# Side-chain preferences of a minibinder against a putative arsenate reductase

A cysteine at the end of a helix, lying among leucine and isoleucine side chains with charged residues nearby, marks the site examined here on a putative arsenate reductase from Bacteroidota.

Target sequence: MIKIYHNNMCSKSRAALELLKACTTDLEVHEYITDTPDKEELTRILDMLQLKPIELIRRKEAIFEEKFKDILYTDEEWIDIMLQYPVLIERPIVVKDGKAVIGRPIERVIDLLRED

Starting minibinder, 93 residues: DEERRRLERRLRREMKKMVKNIRRQIIIVGGILLNLLINGDRDPDDEDEPPPPTPEQIQRFREFFAFLSMKTVRRQFERLRRDNAPLIRALAA

The predicted pose of the binder on its target:
């Protein structure tokens, strides 16, 4: 089972999705902007990625620049911010067998598919 | 007999569809890998021309393409077998 957290407005996310559709049998596509994960799921994603919440934040987003830049937040607060503003979540995220990668560059997705 | 020949024709049609799908999917995979080779992880808005790929990058492209092509073919055969299990079972009897 492979799962992709996908944003169709992102070219990198679309490339990962097309590669996974071509190469895998059981693919779950989760459009996380419209169907945002809950706190428990996002925490599991961060654990699998081995990232602190701030490291999953897209700092290039306008909302980050306007509301969140230069403010010190706790890890829990960053998680709550991502749940409220899912556009801030870096994408795509690909999960296979309890391991996760951010599909940037797409080599990370290919390497994940090569792992037994 | 007539029934067996009818089933064989249906399987041949499904196999032709599979071959077309494999061809299309390999082209998609190749396009993704070529974009990686030429542009790396650049944003589309980057105006700078990328450097030519190194021999190491070209070899990695070949390795990824071979791997992903094999997975694509295996996936399509798995789908054929799954989607046509009753037909295949009938012909094996």
């Amino acid at each position: 089972m492979i799962k992709i957290y996908h944003n169709n407005m992102c070219s990198k996310s679309r490339a990962a999705l097309e590669l996974l559709k071509a190469c895998t049998t059981d693919l779950e596509v989760h459009e996380y902007i419209t169907d945002t994960p809950d706190k428990e799921e996002l925490t599991r994603i961060l654990d699998m990625l081995q990232l602190k919440p701030i490291e999953l934040i897209r700092r290039k987003e306008a909302i980050f620049e306007e509301k969140f830049k230069d403010i010190l937040y706790t890890d829990e607060e960053w998680i709550d911010i991502m749940l409220q503003y899912p556009v801030l979540i870096e994408r795509p995220i690909v999960v296979k067998d309890g391991k996760a990668v951010i599909g940037r560059p797409i080599e990370r997705v290919i390497d994940l598919l090569r792992e037994d | 007999d007539e029934e067996r020949r009818r089933l064989e024709r249906r399987l041949r049609r499904e196999m032709k569809k599979m071959v077309k799908n494999i061809r299309r999917q390999i082209i998609i995979v190749g396009g993704i890998l070529l974009n990686l080779l030429i542009n790396g992880d650049r944003d589309p808005d980057d105006e700078d021309e990328p450097p030519p790929p190194t021999p190491e990058q070209i070899q990695r492209f070949r390795e990824f393409f071979a791997f992903l092509s094999m997975k694509t073919v295996r996936r399509q055969f798995e789908r054929l077998r799954r989607d046509n299990a009753p037909l295949i079972r009938a012909l094996a009897a």

That cysteine is target Cys23. In the starting design, the binder's second helix rests Leu68, Lys71 and Arg75 against it, while its first helix meets target Glu18, Leu19, Ala22, Ile106 and Glu107, and its loop reaches target Lys12. All structures, and all verdicts on whether a change strengthens, weakens or maintains binding, are computed rather than measured. Each mutant is made from and compared with the current lead, the best design up to that point.

## 1. Leu68 to Ile

Changing binder Leu68 to Ile leaves the score about level, and the starting design remains the current lead. Leucine, on the second helix, touches target Leu19, Cys23 and Ile110. Its isomer loses Ile110, while binder Val29 gains a contact with target Leu19, which may compensate.

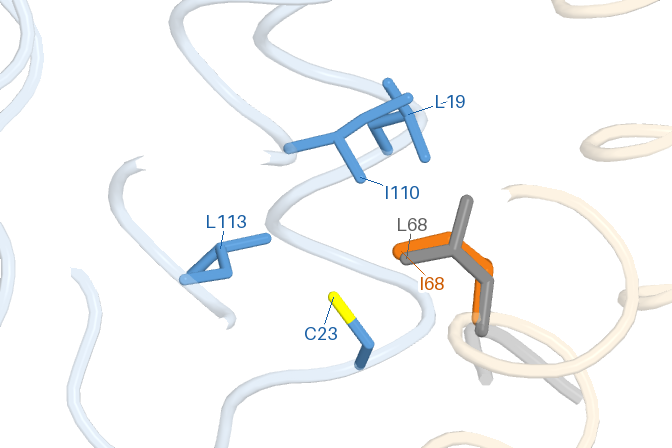
Binder Leu68 to Ile beside target Leu19, Cys23, Ile110 and Leu113, with the old side chain gray, the new one orange and target residues blue. These views use one predicted model apiece and draw its polar contacts as dashes; only those that persist from model to model count as bonds in the text.

## 2. Arg42 to Ala and Phe67 to Leu

The mutant combining binder Arg42 to Ala and Phe67 to Leu is far inferior by the score and is dropped. In the current lead, loop residue Arg42 makes a backbone hydrogen bond to target Lys12, and Phe67 on the second helix lies against target Leu113 and Arg114. The mutant cannot be placed reliably on the target, so contacts cannot explain the result or apportion the blame.

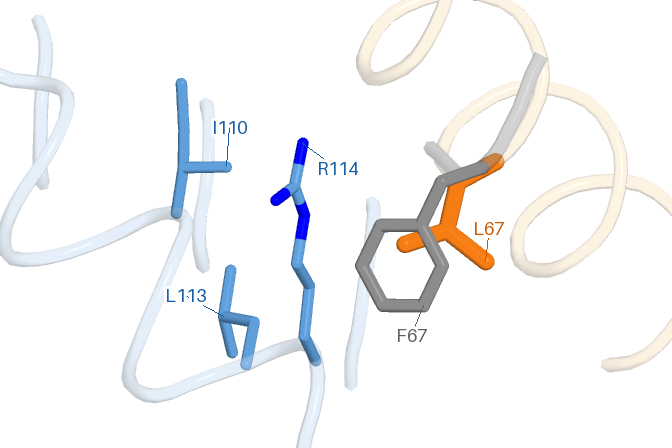
Binder Phe67 to Leu, with target Ile110, Leu113 and Arg114.

## 3. Lys71 to Met and Arg75 to Ala

With Lys71 to Met and Arg75 to Ala on its second helix, the binder is far superior by the score and becomes the current lead. Lys71 touches only target Cys23, whereas methionine also reaches Leu113, and its uncharged chain plausibly suits this nonpolar patch. Ala75 keeps a contact with target Thr24 but gives up arginine's contact with Cys23 and its hydrogen bonds to the backbone of Lys21 and Thr24. Binder Arg79 takes over those bonds, and binder Glu78 meets target Thr25. Neither change can be credited alone.

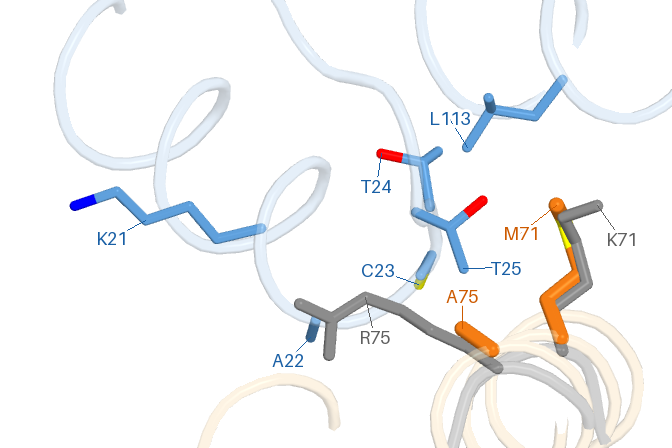
Binder Lys71 to Met and Arg75 to Ala, with target Lys21 through Thr25 and Leu113.

## 4. Gln25 to Leu and Ala75 to Glu

Binder Gln25 to Leu with Ala75 to Glu scores as far inferior, and neither is kept. Position 25, on the first helix, touches target Ala22 either way. Glu75 stays against target Thr24 and adds a hydrogen bond to Thr25, but binder Glu78 loses its contact there. Two salt bridges also disappear, binder Asp41 to target Lys12 and binder Arg82 to target Asp26. These losses may outweigh the local gain.

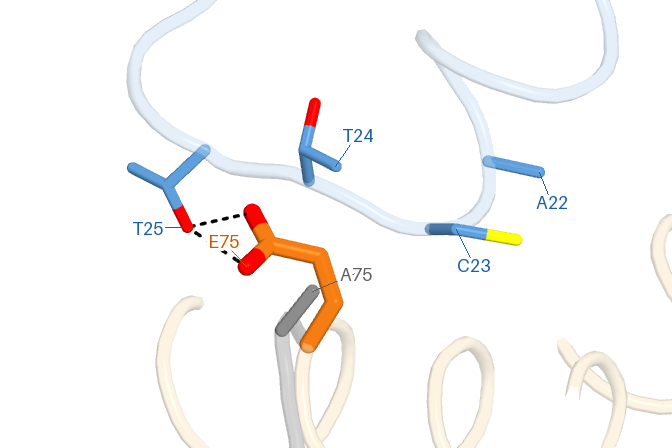
Binder Ala75 to Glu, with target Ala22, Cys23, Thr24 and Thr25.

## 5. Thr72 to Ser

Thr72 to Ser, on the binder's second helix, is inferior by the score and is set aside. In the current lead, threonine only grazes target Ala22 and Cys23. Serine forms a hydrogen bond to the backbone of Ala22 but lacks threonine's methyl group, suggesting that nonpolar bulk matters more here than the bond.

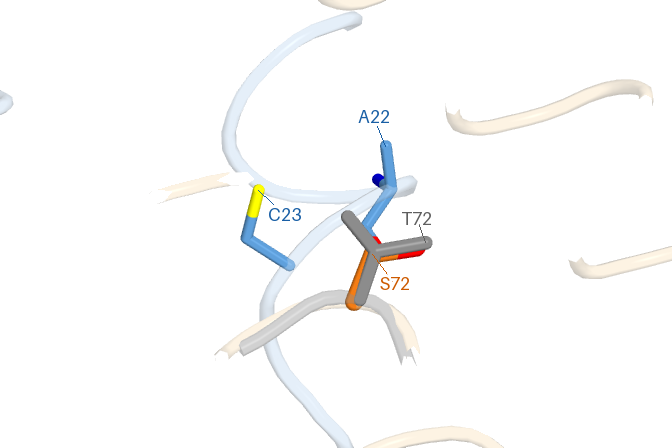
Binder Thr72 to Ser, with target Ala22 and Cys23.

## 6. Thr72 to Val

Binder Thr72 to Val gives a superior score and is carried forward. Valine has threonine's branched shape with a methyl in place of the hydroxyl, and it turns a glancing approach into packing against target Ala22. The order of valine, then threonine, then serine is consistent with a preference for nonpolar surface opposite that alanine.

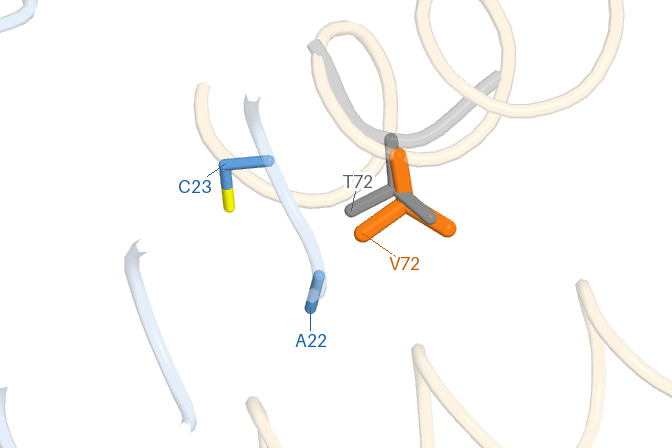
Binder Thr72 to Val, with target Ala22 and Cys23.

## 7. Asp41 to Ile and Phe64 to Arg

Pairing binder Asp41 to Ile with Phe64 to Arg yields a mutant inferior by the score, so the current lead stands. Asp41, in the loop, forms a salt bridge with target Lys12 and touches Pro105, while isoleucine holds no lasting contact. On the second helix, Arg64 retains phenylalanine's contacts with target Glu107 and Ile110 and adds a salt bridge to Asp111. The lost loop contacts are a plausible cause, although the arginine may contribute.

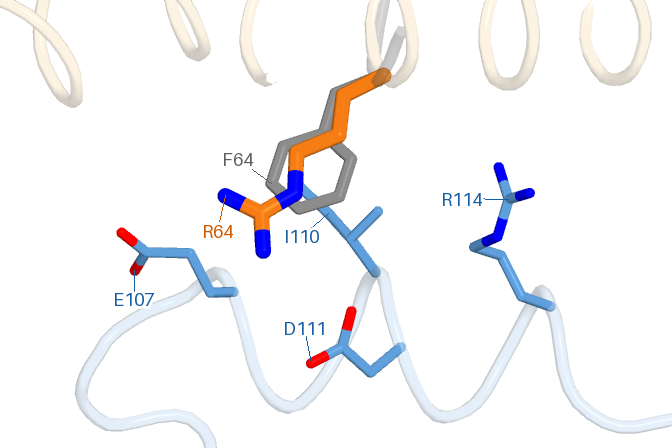
Binder Phe64 to Arg, with target Glu107, Ile110, Asp111 and Arg114.

## 8. Asp41 to Met and Arg79 to Gln

When binder Asp41 changes to Met and Arg79 to Gln, the score is far inferior, and both are discarded. Met41 makes a backbone hydrogen bond to target Lys12 but cannot replace the salt bridge, and the contact with Pro105 goes. On the second helix, the shorter Gln79 merely brushes target Thr25, where arginine bonds to the backbone of Lys21 and Thr24. Loosening two separate attachments may explain the size of the drop.

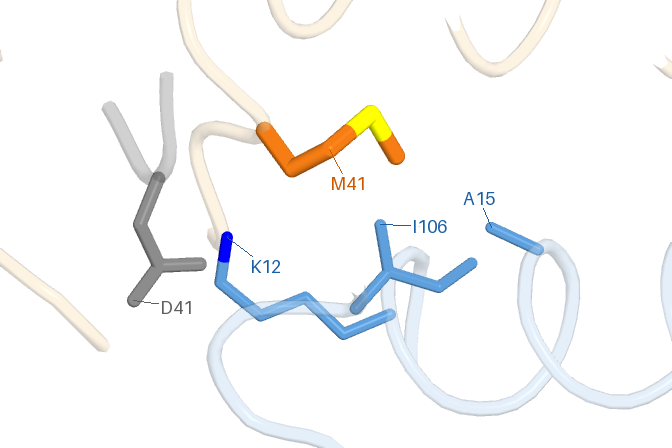
Binder Asp41 to Met, with the old binder laid onto the new pose beside target Lys12, Ala15 and Ile106.

## 9. Leu68 to Met

Binder Leu68 to Met is inferior by the score, and leucine stays. Methionine preserves the contacts with target Leu19, Cys23 and Ile110 and adds Leu113. Binder Val29 and Leu37 also gain contacts, while binder Asp41 leaves target Pro105. This larger set of contacts does not explain the result, though ordering a more flexible side chain may carry a cost.

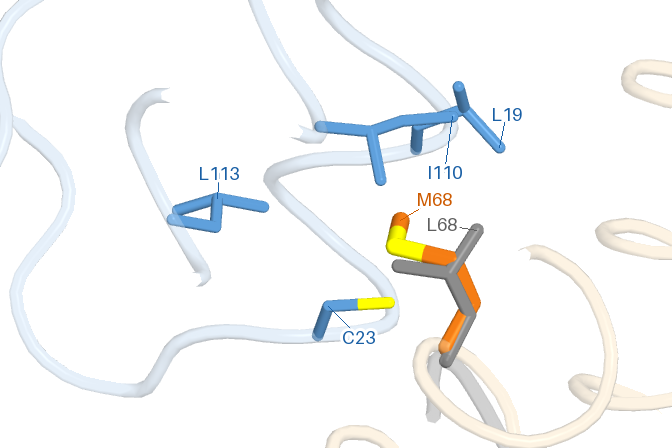
Binder Leu68 to Met, with target Leu19, Cys23, Ile110 and Leu113.

## 10. Phe64 to Asp

Changing binder Phe64 to Asp produces a mutant superior by the score, which becomes the current lead. Phenylalanine lies against target Glu107 and Ile110, whereas aspartate keeps Ile110 and forms a salt bridge with target Arg114. Binder Arg60 now rests on target Glu107, and binder Phe67 extends to Ile110. The neighbours seem to make up for the missing ring, while the carboxylate complements a positive charge.

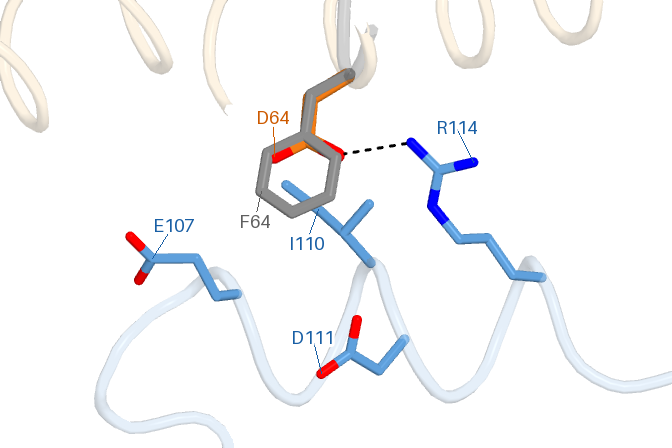
Binder Phe64 to Asp, with target Glu107, Ile110, Asp111 and Arg114.

## 11. Asp41 to Leu and Ala75 to Tyr

Together, binder Asp41 to Leu and Ala75 to Tyr are far inferior by the score and are not retained. Leu41 lets go of target Lys12 and Pro105. Tyr75 touches target Cys23 as well as Thr24, but binder Arg79 loses its bond to target Lys21, and binder Leu36 leaves target Glu107. Both the missing charge and the added bulk could be responsible.

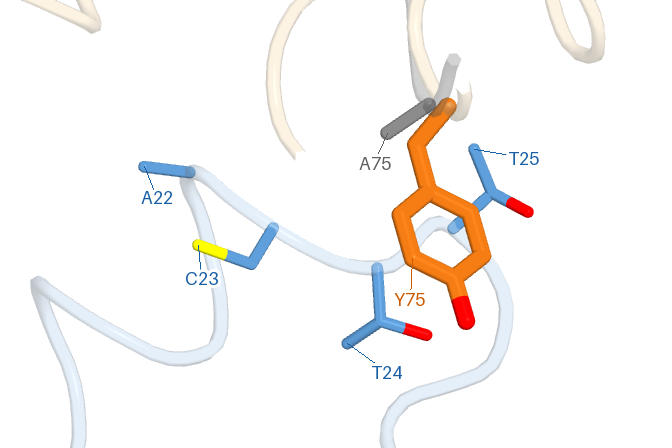
Binder Ala75 to Tyr, with target Ala22, Cys23, Thr24 and Thr25.

## 12. Glu63 to Ala

Glu63 to Ala, on the binder's second helix, is comparable by the score, leaving the current lead in place. Both residues make a backbone hydrogen bond to target Arg114, an interaction that apparently has no need of the glutamate side chain.

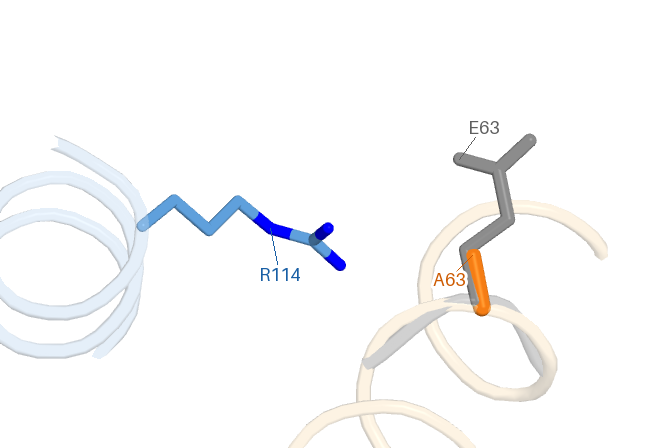
Binder Glu63 to Ala, with target Arg114.

## 13. Val72 to Tyr and Ala75 to Tyr

Binder Val72 to Tyr with Ala75 to Tyr gives a far inferior score, and the mutant is dropped. Tyr72 still touches only target Ala22, while position 75 shifts from target Thr24 to Thr25. Binder Glu78 loses its hold on Thr25 and binder Leu36 leaves target Glu107, although binder Val29 and Asp41 gain contacts. Two large rings probably fit poorly where the helix runs close to the target.

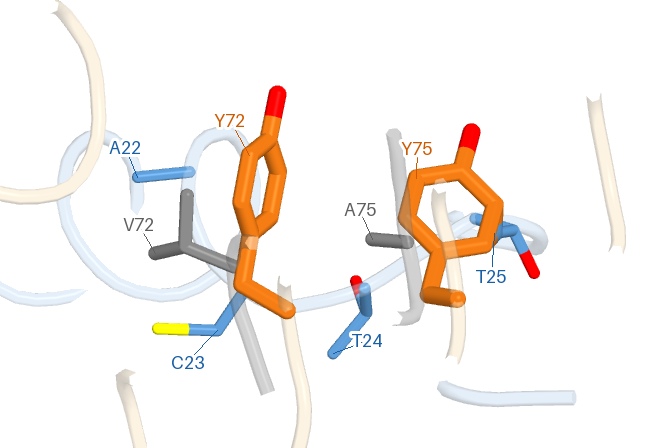
Binder Val72 to Tyr and Ala75 to Tyr, with target Ala22 through Thr25.

## 14. Ala85 to Arg

After binder Ala85 changes to Arg, the score is essentially unchanged, and alanine is kept. Neither side chain engages the target steadily from this position late in the second helix, which probably explains the indifference.

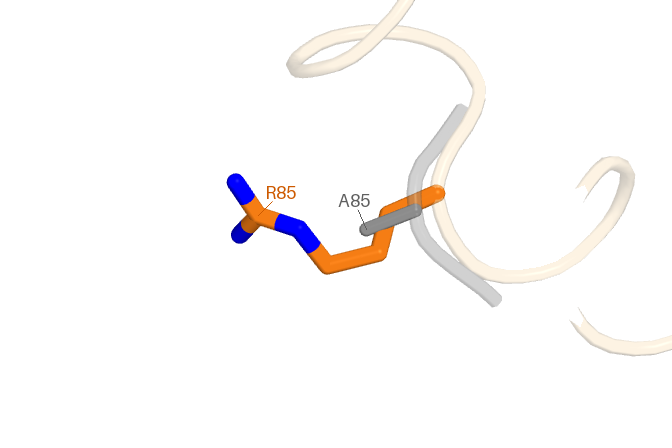
Binder Ala85 to Arg, with no target residue near enough to be drawn.

## 15. Glu63 to Tyr

Binder Glu63 to Tyr scores on a par with the current lead and is not adopted. The backbone hydrogen bond to target Arg114 gives way to packing against the same residue. As with alanine, the position appears tolerant.

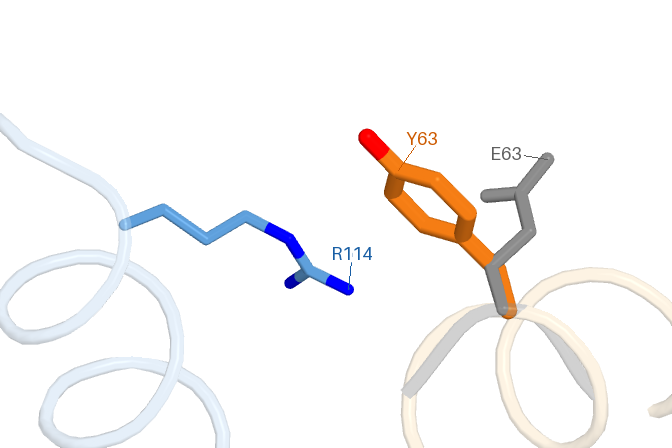
Binder Glu63 to Tyr, with target Arg114.

## 16. Phe67 to Glu

The binder's Phe67 to Glu mutant is inferior by the score, so the ring stays. Phenylalanine spans target Ile110, Leu113 and Arg114, whereas glutamate keeps only Arg114, now with a salt bridge. At target Leu19, binder Leu68 loses contact and binder Val29 gains it. The charge pair evidently fails to repay the lost nonpolar packing.

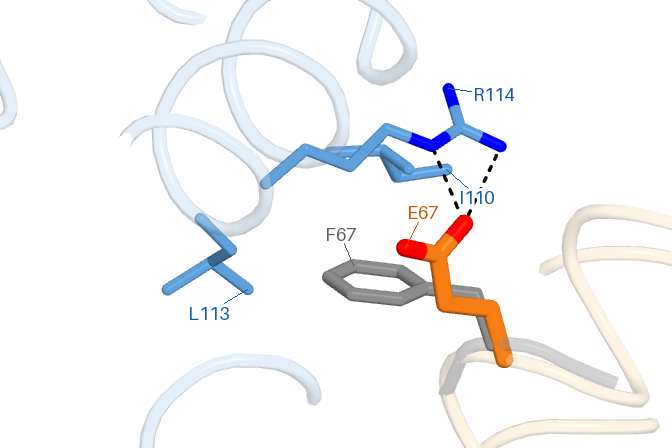
Binder Phe67 to Glu, with target Ile110, Leu113 and Arg114.

## 17. Arg79 to Lys

Binder Arg79 to Lys is roughly equivalent by the score, and arginine remains. Lysine rests on target Thr25 instead of bonding to the backbone of Lys21 and Thr24, and binder Glu78 loses its hydrogen bond to Thr25. These losses do not account for a level result, but perhaps the retained positive charge matters more than the particular bonds.

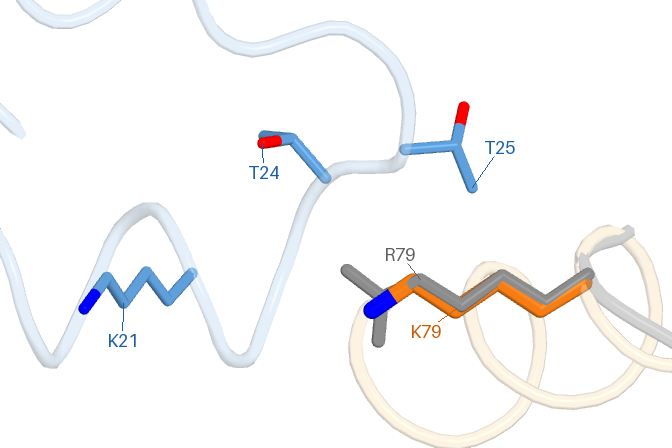
Binder Arg79 to Lys, with target Lys21, Thr24 and Thr25.

## The best design and what the target favors

The best design is mutant 10, which carries Phe64 to Asp, Lys71 to Met, Thr72 to Val and Arg75 to Ala. It is far superior to the start by the score, and its interface is predicted with confidence.

Final sequence: DEERRRLERRLRREMKKMVKNIRRQIIIVGGILLNLLINGDRDPDDEDEPPPPTPEQIQRFREDFAFLSMMVVRAQFERLRRDNAPLIRALAA

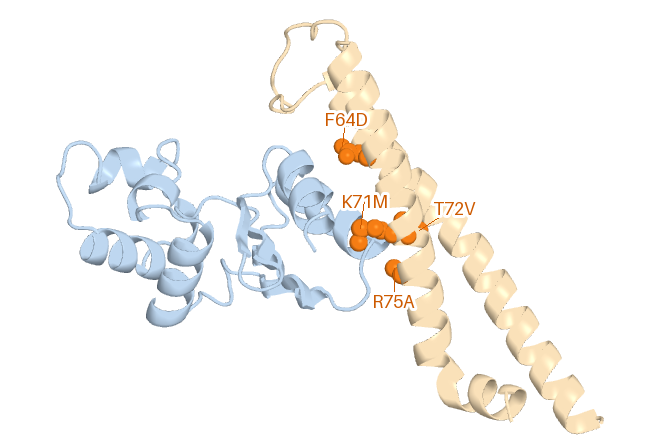
The whole final complex, with the target pale blue, the binder pale orange and side chains that differ from the start as orange spheres.

The predictions favor a nonpolar centre, with binder Phe67, Leu68, Met71 and Val72 covering target Leu19, Ala22, Cys23, Ile110 and Leu113. Position 67 does best with its aromatic ring, 68 with leucine or isoleucine, and 72 with a compact nonpolar side chain. Methionine at 71 and alanine at 75 are supported as a pair. Binder Ile32 and Leu36 add packing from the first helix, though neither is varied.

Around this centre, the predictions favor complementary charges: binder Asp64 opposite target Arg114 and, on evidence from paired changes only, binder Asp41 opposite target Lys12. Beside the target loop from Thr24 to Asp26, binder position 79 accepts arginine or lysine, and binder Arg82 supplies a modelled salt bridge. Binder positions 63 and 85 tolerate the changes tried.

The predictions disfavor glutamate at binder position 67, methionine at 68 and serine at 72, along with the combinations that remove the acid at 41 or enlarge Ala75. An added hydrogen bond or salt bridge is expected to help binding mainly where the surrounding packing survives.